# Side-chain requirements of a minibinder against a Fluviicola rhodanese-like protein

The target was a rhodanese-like domain-containing protein from Fluviicola, and the sequence used may represent a single domain of it.

Target sequence: MKHSIFLILFSTLFACNQKTTNGKTLVVDVRTESIWRQGHACIGVNIPLPELEKHKSELLKYDTVIFICETGKSAQQATSYMNAEKEHTTIFKNGISWVNYQCP

The starting design was a minibinder of 92 residues: SALVESIVKEAFKAVDKNHQGKMSKSYKKRVRKAIRIVARALLKYGDKDDEELMKILLNSDNDDVPEIIKSVDDSDIQYIVLLVKREIKRAQ

Predicted structure:
Amino acid sequence: MKHSIFLILFSTLFACNQKTTNGKTLVVDVRTESIWRQGHACIGVNIPLPELEKHKSELLKYDTVIFICETGKSAQQATSYMNAEKEHTTIFKNGISWVNYQCP
Amino acid sequence: SALVESIVKEAFKAVDKNHQGKMSKSYKKRVRKAIRIVARALLKYGDKDDEELMKILLNSDNDDVPEIIKSVDDSDIQYIVLLVKREIKRAQ
Repeated sequence: MKHSIFLILFSTLFACNQKTTNGKTLVVDVRTESIWRQGHACIGVNIPLPELEKHKSELLKYDTVIFICETGKSAQQATSYMNAEKEHTTIFKNGISWVNYQCP
Repeated sequence: SALVESIVKEAFKAVDKNHQGKMSKSYKKRVRKAIRIVARALLKYGDKDDEELMKILLNSDNDDVPEIIKSVDDSDIQYIVLLVKREIKRAQ
């Protein structure tokens, strides 16, 4: 059926466009868990900023990690924190706000 | 305290860089005090999660402690905790 094939293709394209884990790119929301629970992007994981060191080795397994928060301030802090160590290949980026990472 | 002052020096550099050198003299002073408070607490009590550490600091018998912590932006306090944990680990 044409509609069934279209829905499958649409779902596949959506999943490809929202790749967030174990492939090449991870999205990390560094807000507190309580704030994150009140509203967050449909992709990525929550790692509160003070806990970032505990997760460092896992983050270094990705090609790219995009930090997000409410306004970009904590995301810049996370980005600078991870980039202070020069002996990794992972690209750390400030994605600014979680609202920019909503799904359609 | 040589350890604490080393931690303050290194963590302050990171906070200052994050603010692009634009913190006021008064705010820099509060940031240094906050780093010192966090460093002493983490060295005394060990690795605590963020919520437990904040309870310890805000309930301190030394009234200056909660006053200083409340006088620094929440995001900077969270960043300070992260930086101090890193500097303690580097010293071990």

The site on the target was largely helical. It comprised a stretch from L49 to E53, a helical face bearing K73, S74, Q76, Q77, S80 and Y81, and the nearby V30, T32 and S34. The starting binder met it mainly through helix 5, with further contacts from helices 1 and 3.

All structures and binding outcomes described here were computed rather than measured. Each variant was made from, and compared with, the best design up to that point, termed the working design.

## Helix 5 and the surface from target P50 to Y81

The first mutation, K85->E, reversed the charge of a helix 5 residue that only grazed target P50. Its predicted consequence for complex formation was a loss. The variant could not be placed reliably on the target. One possible cause was repulsion, since the target's acidic E51 and E53 closely follow that proline.

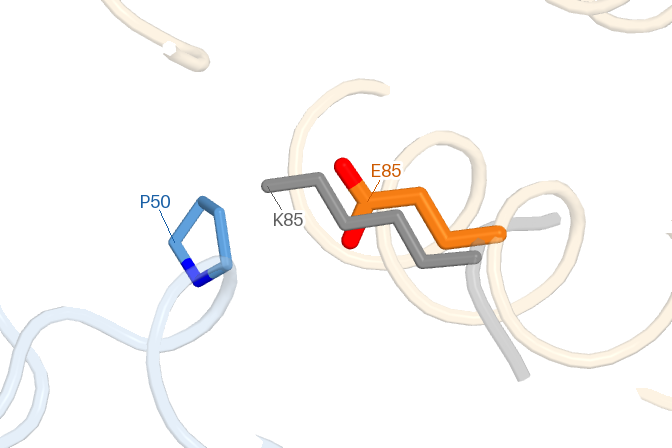
K85->E beside target P50, with the old side chain in gray, the new one in orange and the target's residues in blue. These views use one predicted model apiece and draw its polar contacts as dashes; the text follows the consensus of the predictions, so the two can differ.

Binder D76, also in helix 5, formed a hydrogen bond to target Q77. The mutation D76->W was predicted to weaken binding. No dependable arrangement of the complex emerged, which suggested that a bulky indole was a poor substitute for a small, charged hydrogen-bond acceptor.

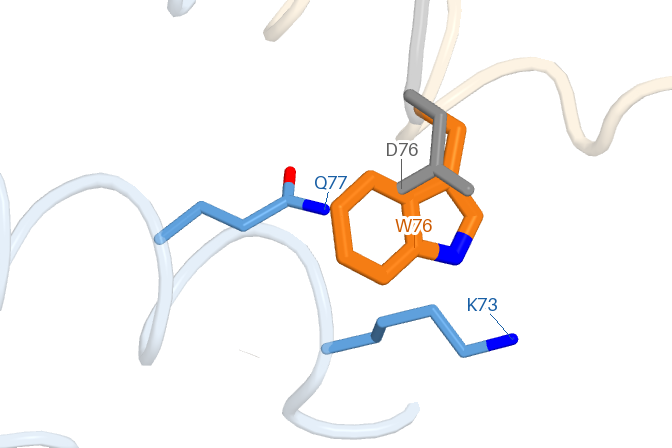
D76->W with target K73 and Q77.

The mutation Y79->S removed a helix 5 ring that lay against target L49, Q77 and Y81. Once it was made, the binder was expected to grip more loosely than the working design. Its position on the target was uncertain, but serine was presumably too short to cover the surface that tyrosine had buried.

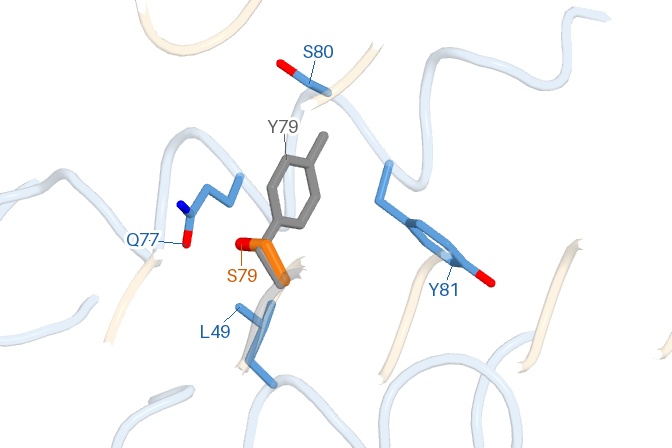
Y79->S laid onto the earlier design's pose, with target L49, Q77, S80 and Y81.

Near the start of helix 5, binder S75 rested against target K73 and hydrogen-bonded to it. When introduced into the binder, S75->W impaired predicted binding. The new contacts could not be assigned with confidence. Tryptophan lacks the serine hydroxyl and probably needed more room than this position offered.

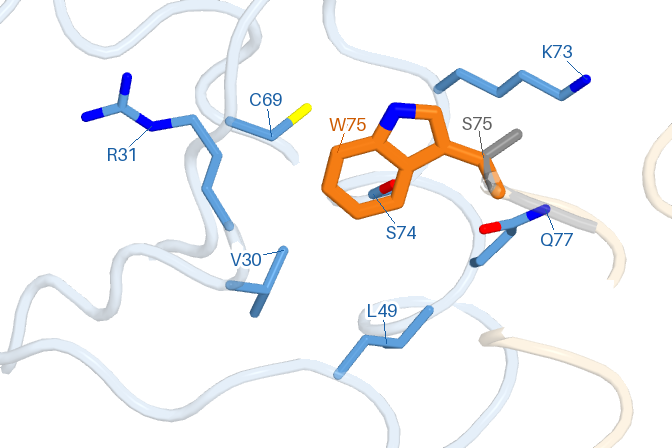
S75->W superimposed on the earlier pose, with target residues including L49, K73, S74 and Q77.

With D76->K, the binder aspartate that hydrogen-bonded to target Q77 became a long, positively charged residue. The modelled interface was worse than that of the working design, and its geometry was unresolved. Like tryptophan, lysine cannot accept a hydrogen bond through its side chain, and its charge may also have been unwelcome near target K73.

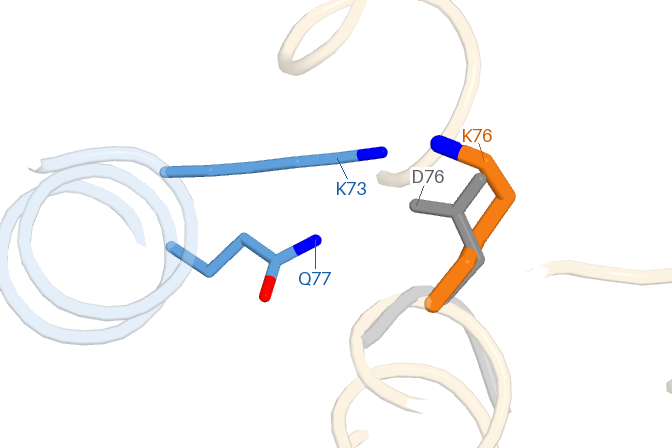
D76->K overlaid on the earlier pose, with target K73 and Q77.

The mutation V81->I added one carbon to a helix 5 side chain in contact with target P50. In the predictions this variant looked like a large improvement, and it became the working design. Binder I81 still lay against the proline, while binder E51 in helix 3 gained packing and a hydrogen bond with target T32. A fuller fit against the proline ring may have helped to seat the neighbouring helix.

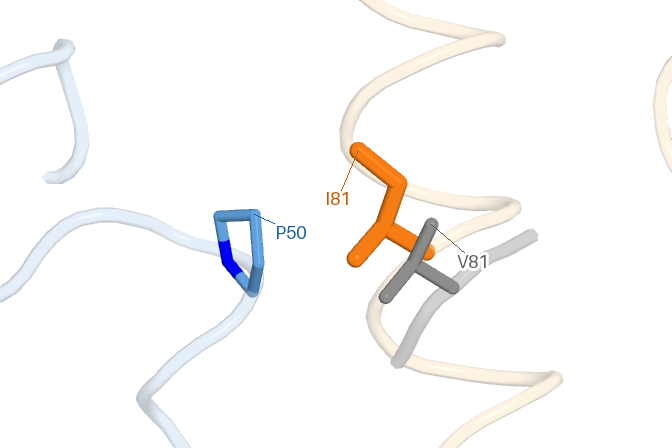
V81->I against target P50.

## The polar edges at target T32 and K73

The mutation E51->D shortened the binder glutamate that touched target T32 and hydrogen-bonded to T32, S34 and the S34 backbone. The computed result was a large loss in binding, with no trustworthy placement of the binder. Because the charge was preserved, the shorter reach of aspartate was a plausible cause, as was its lower preference for helices.

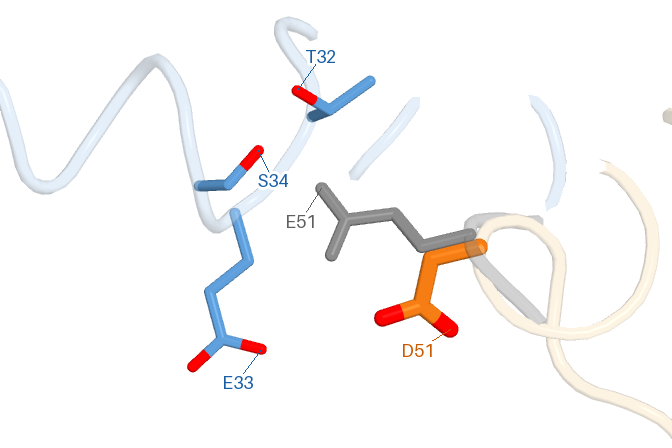
Binder E51->D laid onto the earlier pose, with target T32, E33 and S34.

In the working design, binder S75 now only brushed target L49, K73, S74 and Q77. The mutation S75->Y greatly weakened predicted binding. Tyrosine did lie against target K73, and its backbone hydrogen-bonded to target Q77, so the contacts alone did not explain the loss. Together with the tryptophan variant, it suggested that a large ring here disturbed the seating of the helix.

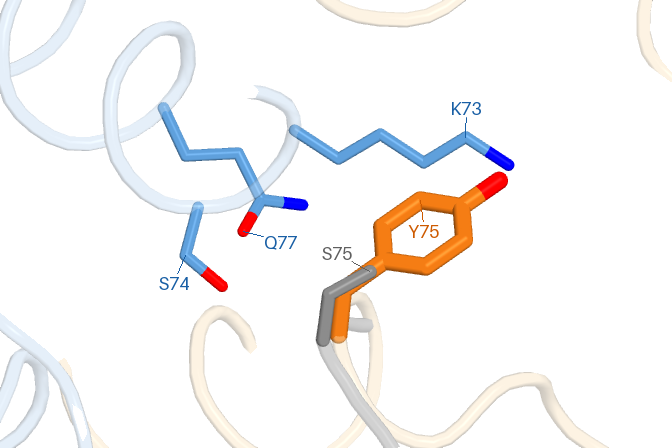
S75->Y with target K73, S74 and Q77.

## The nonpolar centre at target L49 and Y81

The mutation Y79->L put an aliphatic side chain in place of the binder ring that met target L49, Q77 and Y81. The resulting binder was expected to hold the target far more loosely than the working design did. No reliable binding mode was found. As neither serine nor leucine could stand in, the position appeared to need the length or flat aromatic face of tyrosine.

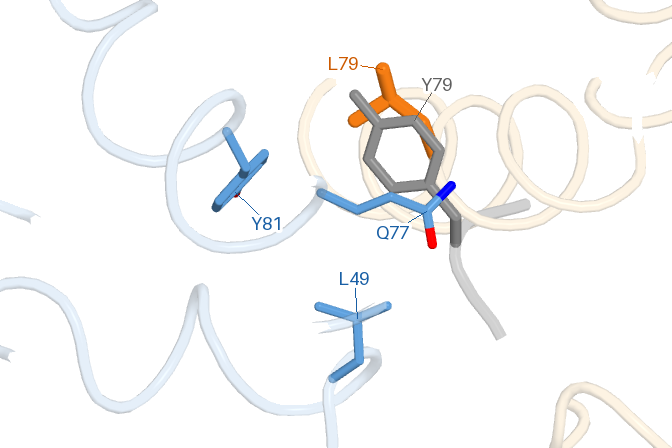
Y79->L with target L49, Q77 and Y81.

Binder L82, in the middle of helix 5, nestled among target L49, P50, L52 and Y81. Introducing L82->F severely impaired modelled binding and left the structure of the complex in doubt. Both side chains are hydrophobic, so the likely difficulty was shape: a rigid ring may not fit a hollow that accommodates branched leucine.

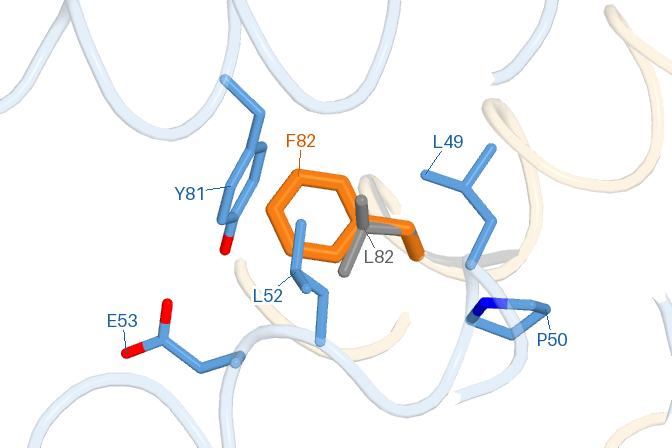
L82->F superimposed on the earlier pose, with target L49, P50, L52, E53 and Y81.

## The target helix from K73 to Y81

The mutation N18->F replaced a helix 1 amide that hydrogen-bonded to target Q77. The predicted interface was far better than that of the working design, and the mutation was carried forward with V81->I. Binder F18 lay across target K73, Q76 and Q77. Binder S75 also regained its packing and hydrogen bond with target K73, and binder E51 gained a hydrogen bond to the backbone of target E33. Lysine and glutamine have nonpolar stems beneath their polar tips, and covering these was probably worth more than the amide's hydrogen bond.

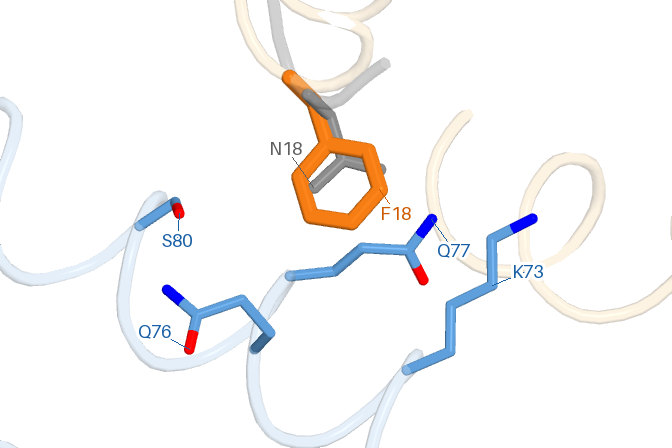
N18->F with target K73, Q76, Q77 and S80.

Further along helix 5, binder R86 leaned on target Y81. The R86->S variant looked, by computation, like a large step backward, and it could not be positioned with any certainty. The long arginine side chain can lie over an aromatic ring, a contact that was probably beyond the reach of serine.

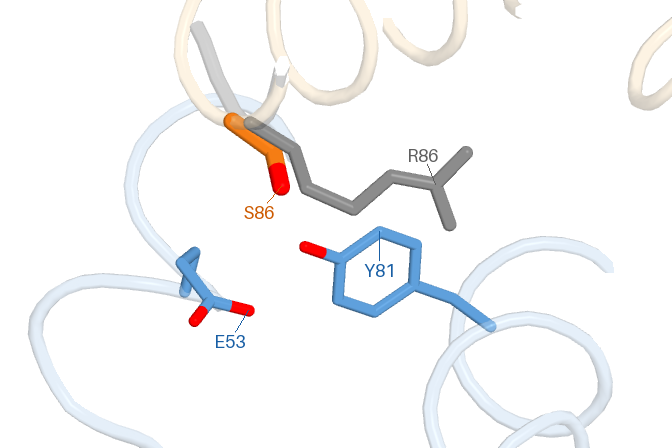
R86->S overlaid on the earlier pose, with target E53 and Y81.

## The surroundings of target P50

The mutation Q78->Y enlarged a helix 5 residue that sat against target P50. A large loss in complex formation was predicted. Without a credible model of the complex, the cause remained tentative, but a stiff ring may have crowded a space to which flexible glutamine could adapt.

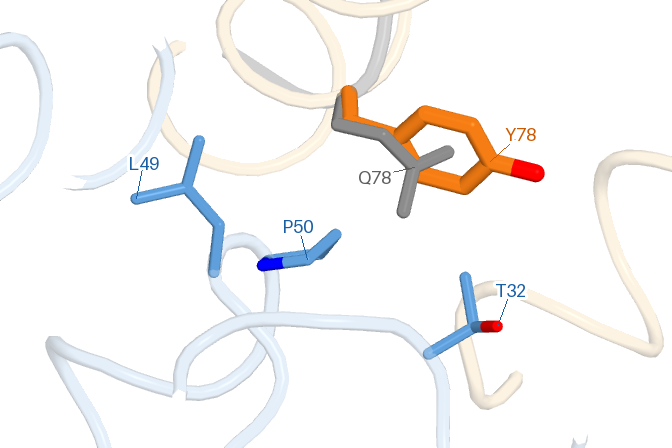
Q78->Y laid onto the earlier pose, with target T32, L49 and P50.

With L82->W, the largest aromatic side chain replaced the binder leucine that contacted target L49, P50, L52 and Y81. This was predicted to weaken binding sharply, and no well-defined complex resulted. The outcome agreed with the phenylalanine variant and supported the inference that space here was limited.

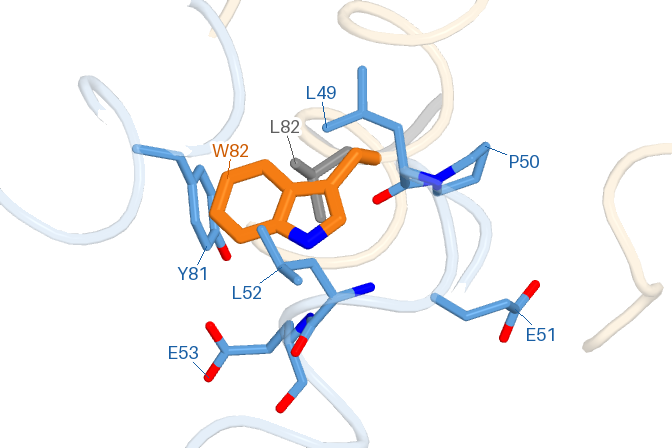
L82->W superimposed on the earlier pose, with target L49 through E53 and Y81.

Binder D50 in helix 3 touched target P50 and lay close to the like charge of target E51. Once D50->Y was made, the binder was expected to grip more tightly, and the mutation joined the working design. Binder Y50 covered target T32 and P50, and binder L82 now reached target E53. In exchange, binder E51 lost its contacts with target T32 and the E33 backbone, and the acidic binder D47 came near target E51. Broader packing and removal of the original repulsion apparently outweighed these costs.

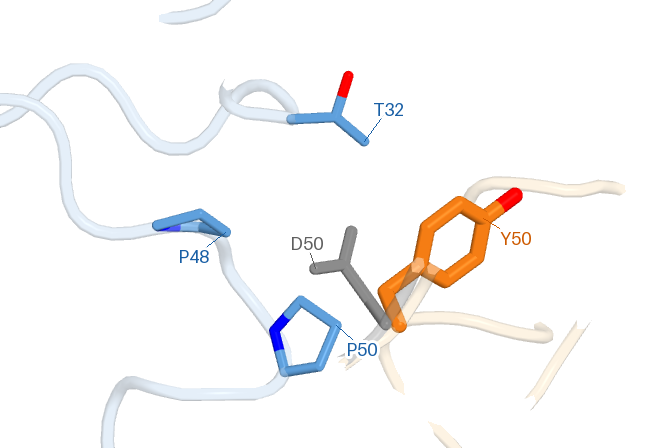
Binder D50->Y with target T32, P48 and P50.

## The ends of helix 5

The mutation S75->T added a methyl group to the binder serine that touched and hydrogen-bonded to target K73. It had no appreciable effect on predicted binding, and serine was retained. Threonine preserved those interactions and added a backbone hydrogen bond to target Q77. Unlike the aromatic residues tried here, it seemed small enough to fit.

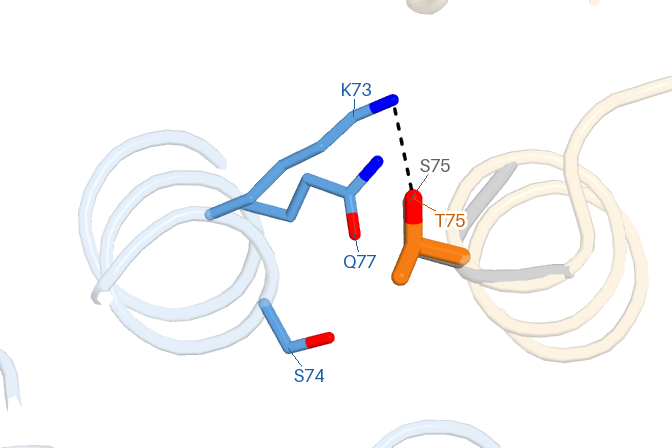
S75->T with target K73, S74 and Q77.

The mutation K89->G removed a binder side chain that lay against target E53 and formed a salt bridge with it. The computed interface was about equal to that of the working design, so lysine was kept. Glycine made no persistent contact with the target. The salt bridge probably contributed little, as is common for ion pairs exposed to water.

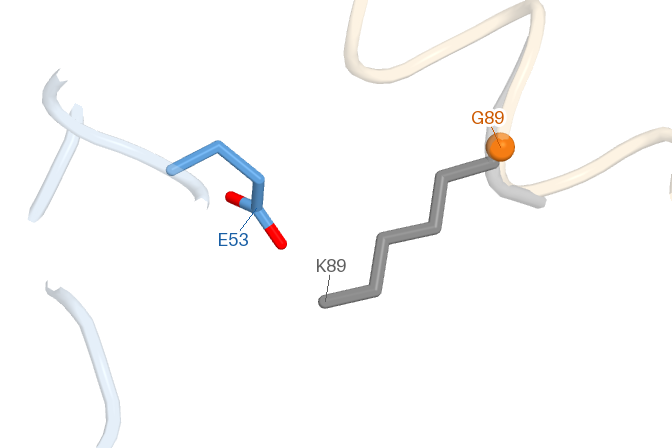
K89->G beside target E53.

## The interface as a whole

The best design carried N18->F/D50->Y/V81->I and was predicted to bind far better than the starting design, with a confidently modelled interface.

Final sequence: SALVESIVKEAFKAVDKFHQGKMSKSYKKRVRKAIRIVARALLKYGDKDYEELMKILLNSDNDDVPEIIKSVDDSDIQYIILLVKREIKRAQ

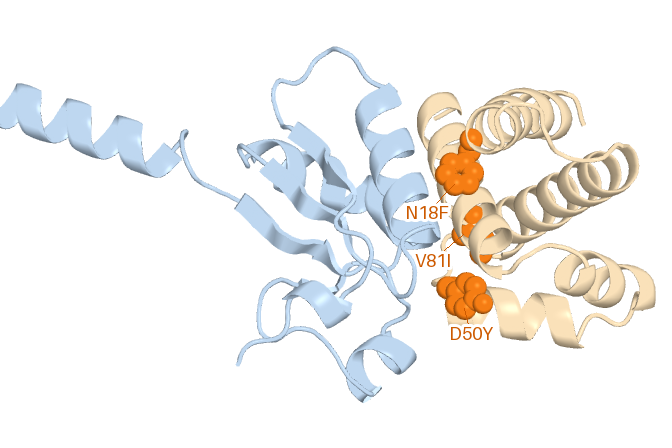
The final complex, with the target in pale blue, the binder in pale orange and the side chains that differ from the start as orange spheres.

The predictions favored a binder whose helix 5 fitted closely over target L49, P50 and Y81. On the binder, this meant tyrosine at 79, isoleucine rather than valine at 81, leucine at 82, flexible glutamine at 78 and long arginine at 86. Added aromatic rings were favored on the flanking helices, with F18 across target K73, Q76 and Q77, and Y50 over target T32 and P50. Among the binder's polar positions, the preferences were glutamate at 51, aspartate at 76 and a small hydroxyl-bearing residue at 75, while the side chain at 89 appeared dispensable.

The changes to avoid, according to the same predictions, were aromatic bulk at binder positions 75, 76, 78 and 82, smaller side chains at 51, 79 and 86, and charge reversal at 76 or 85.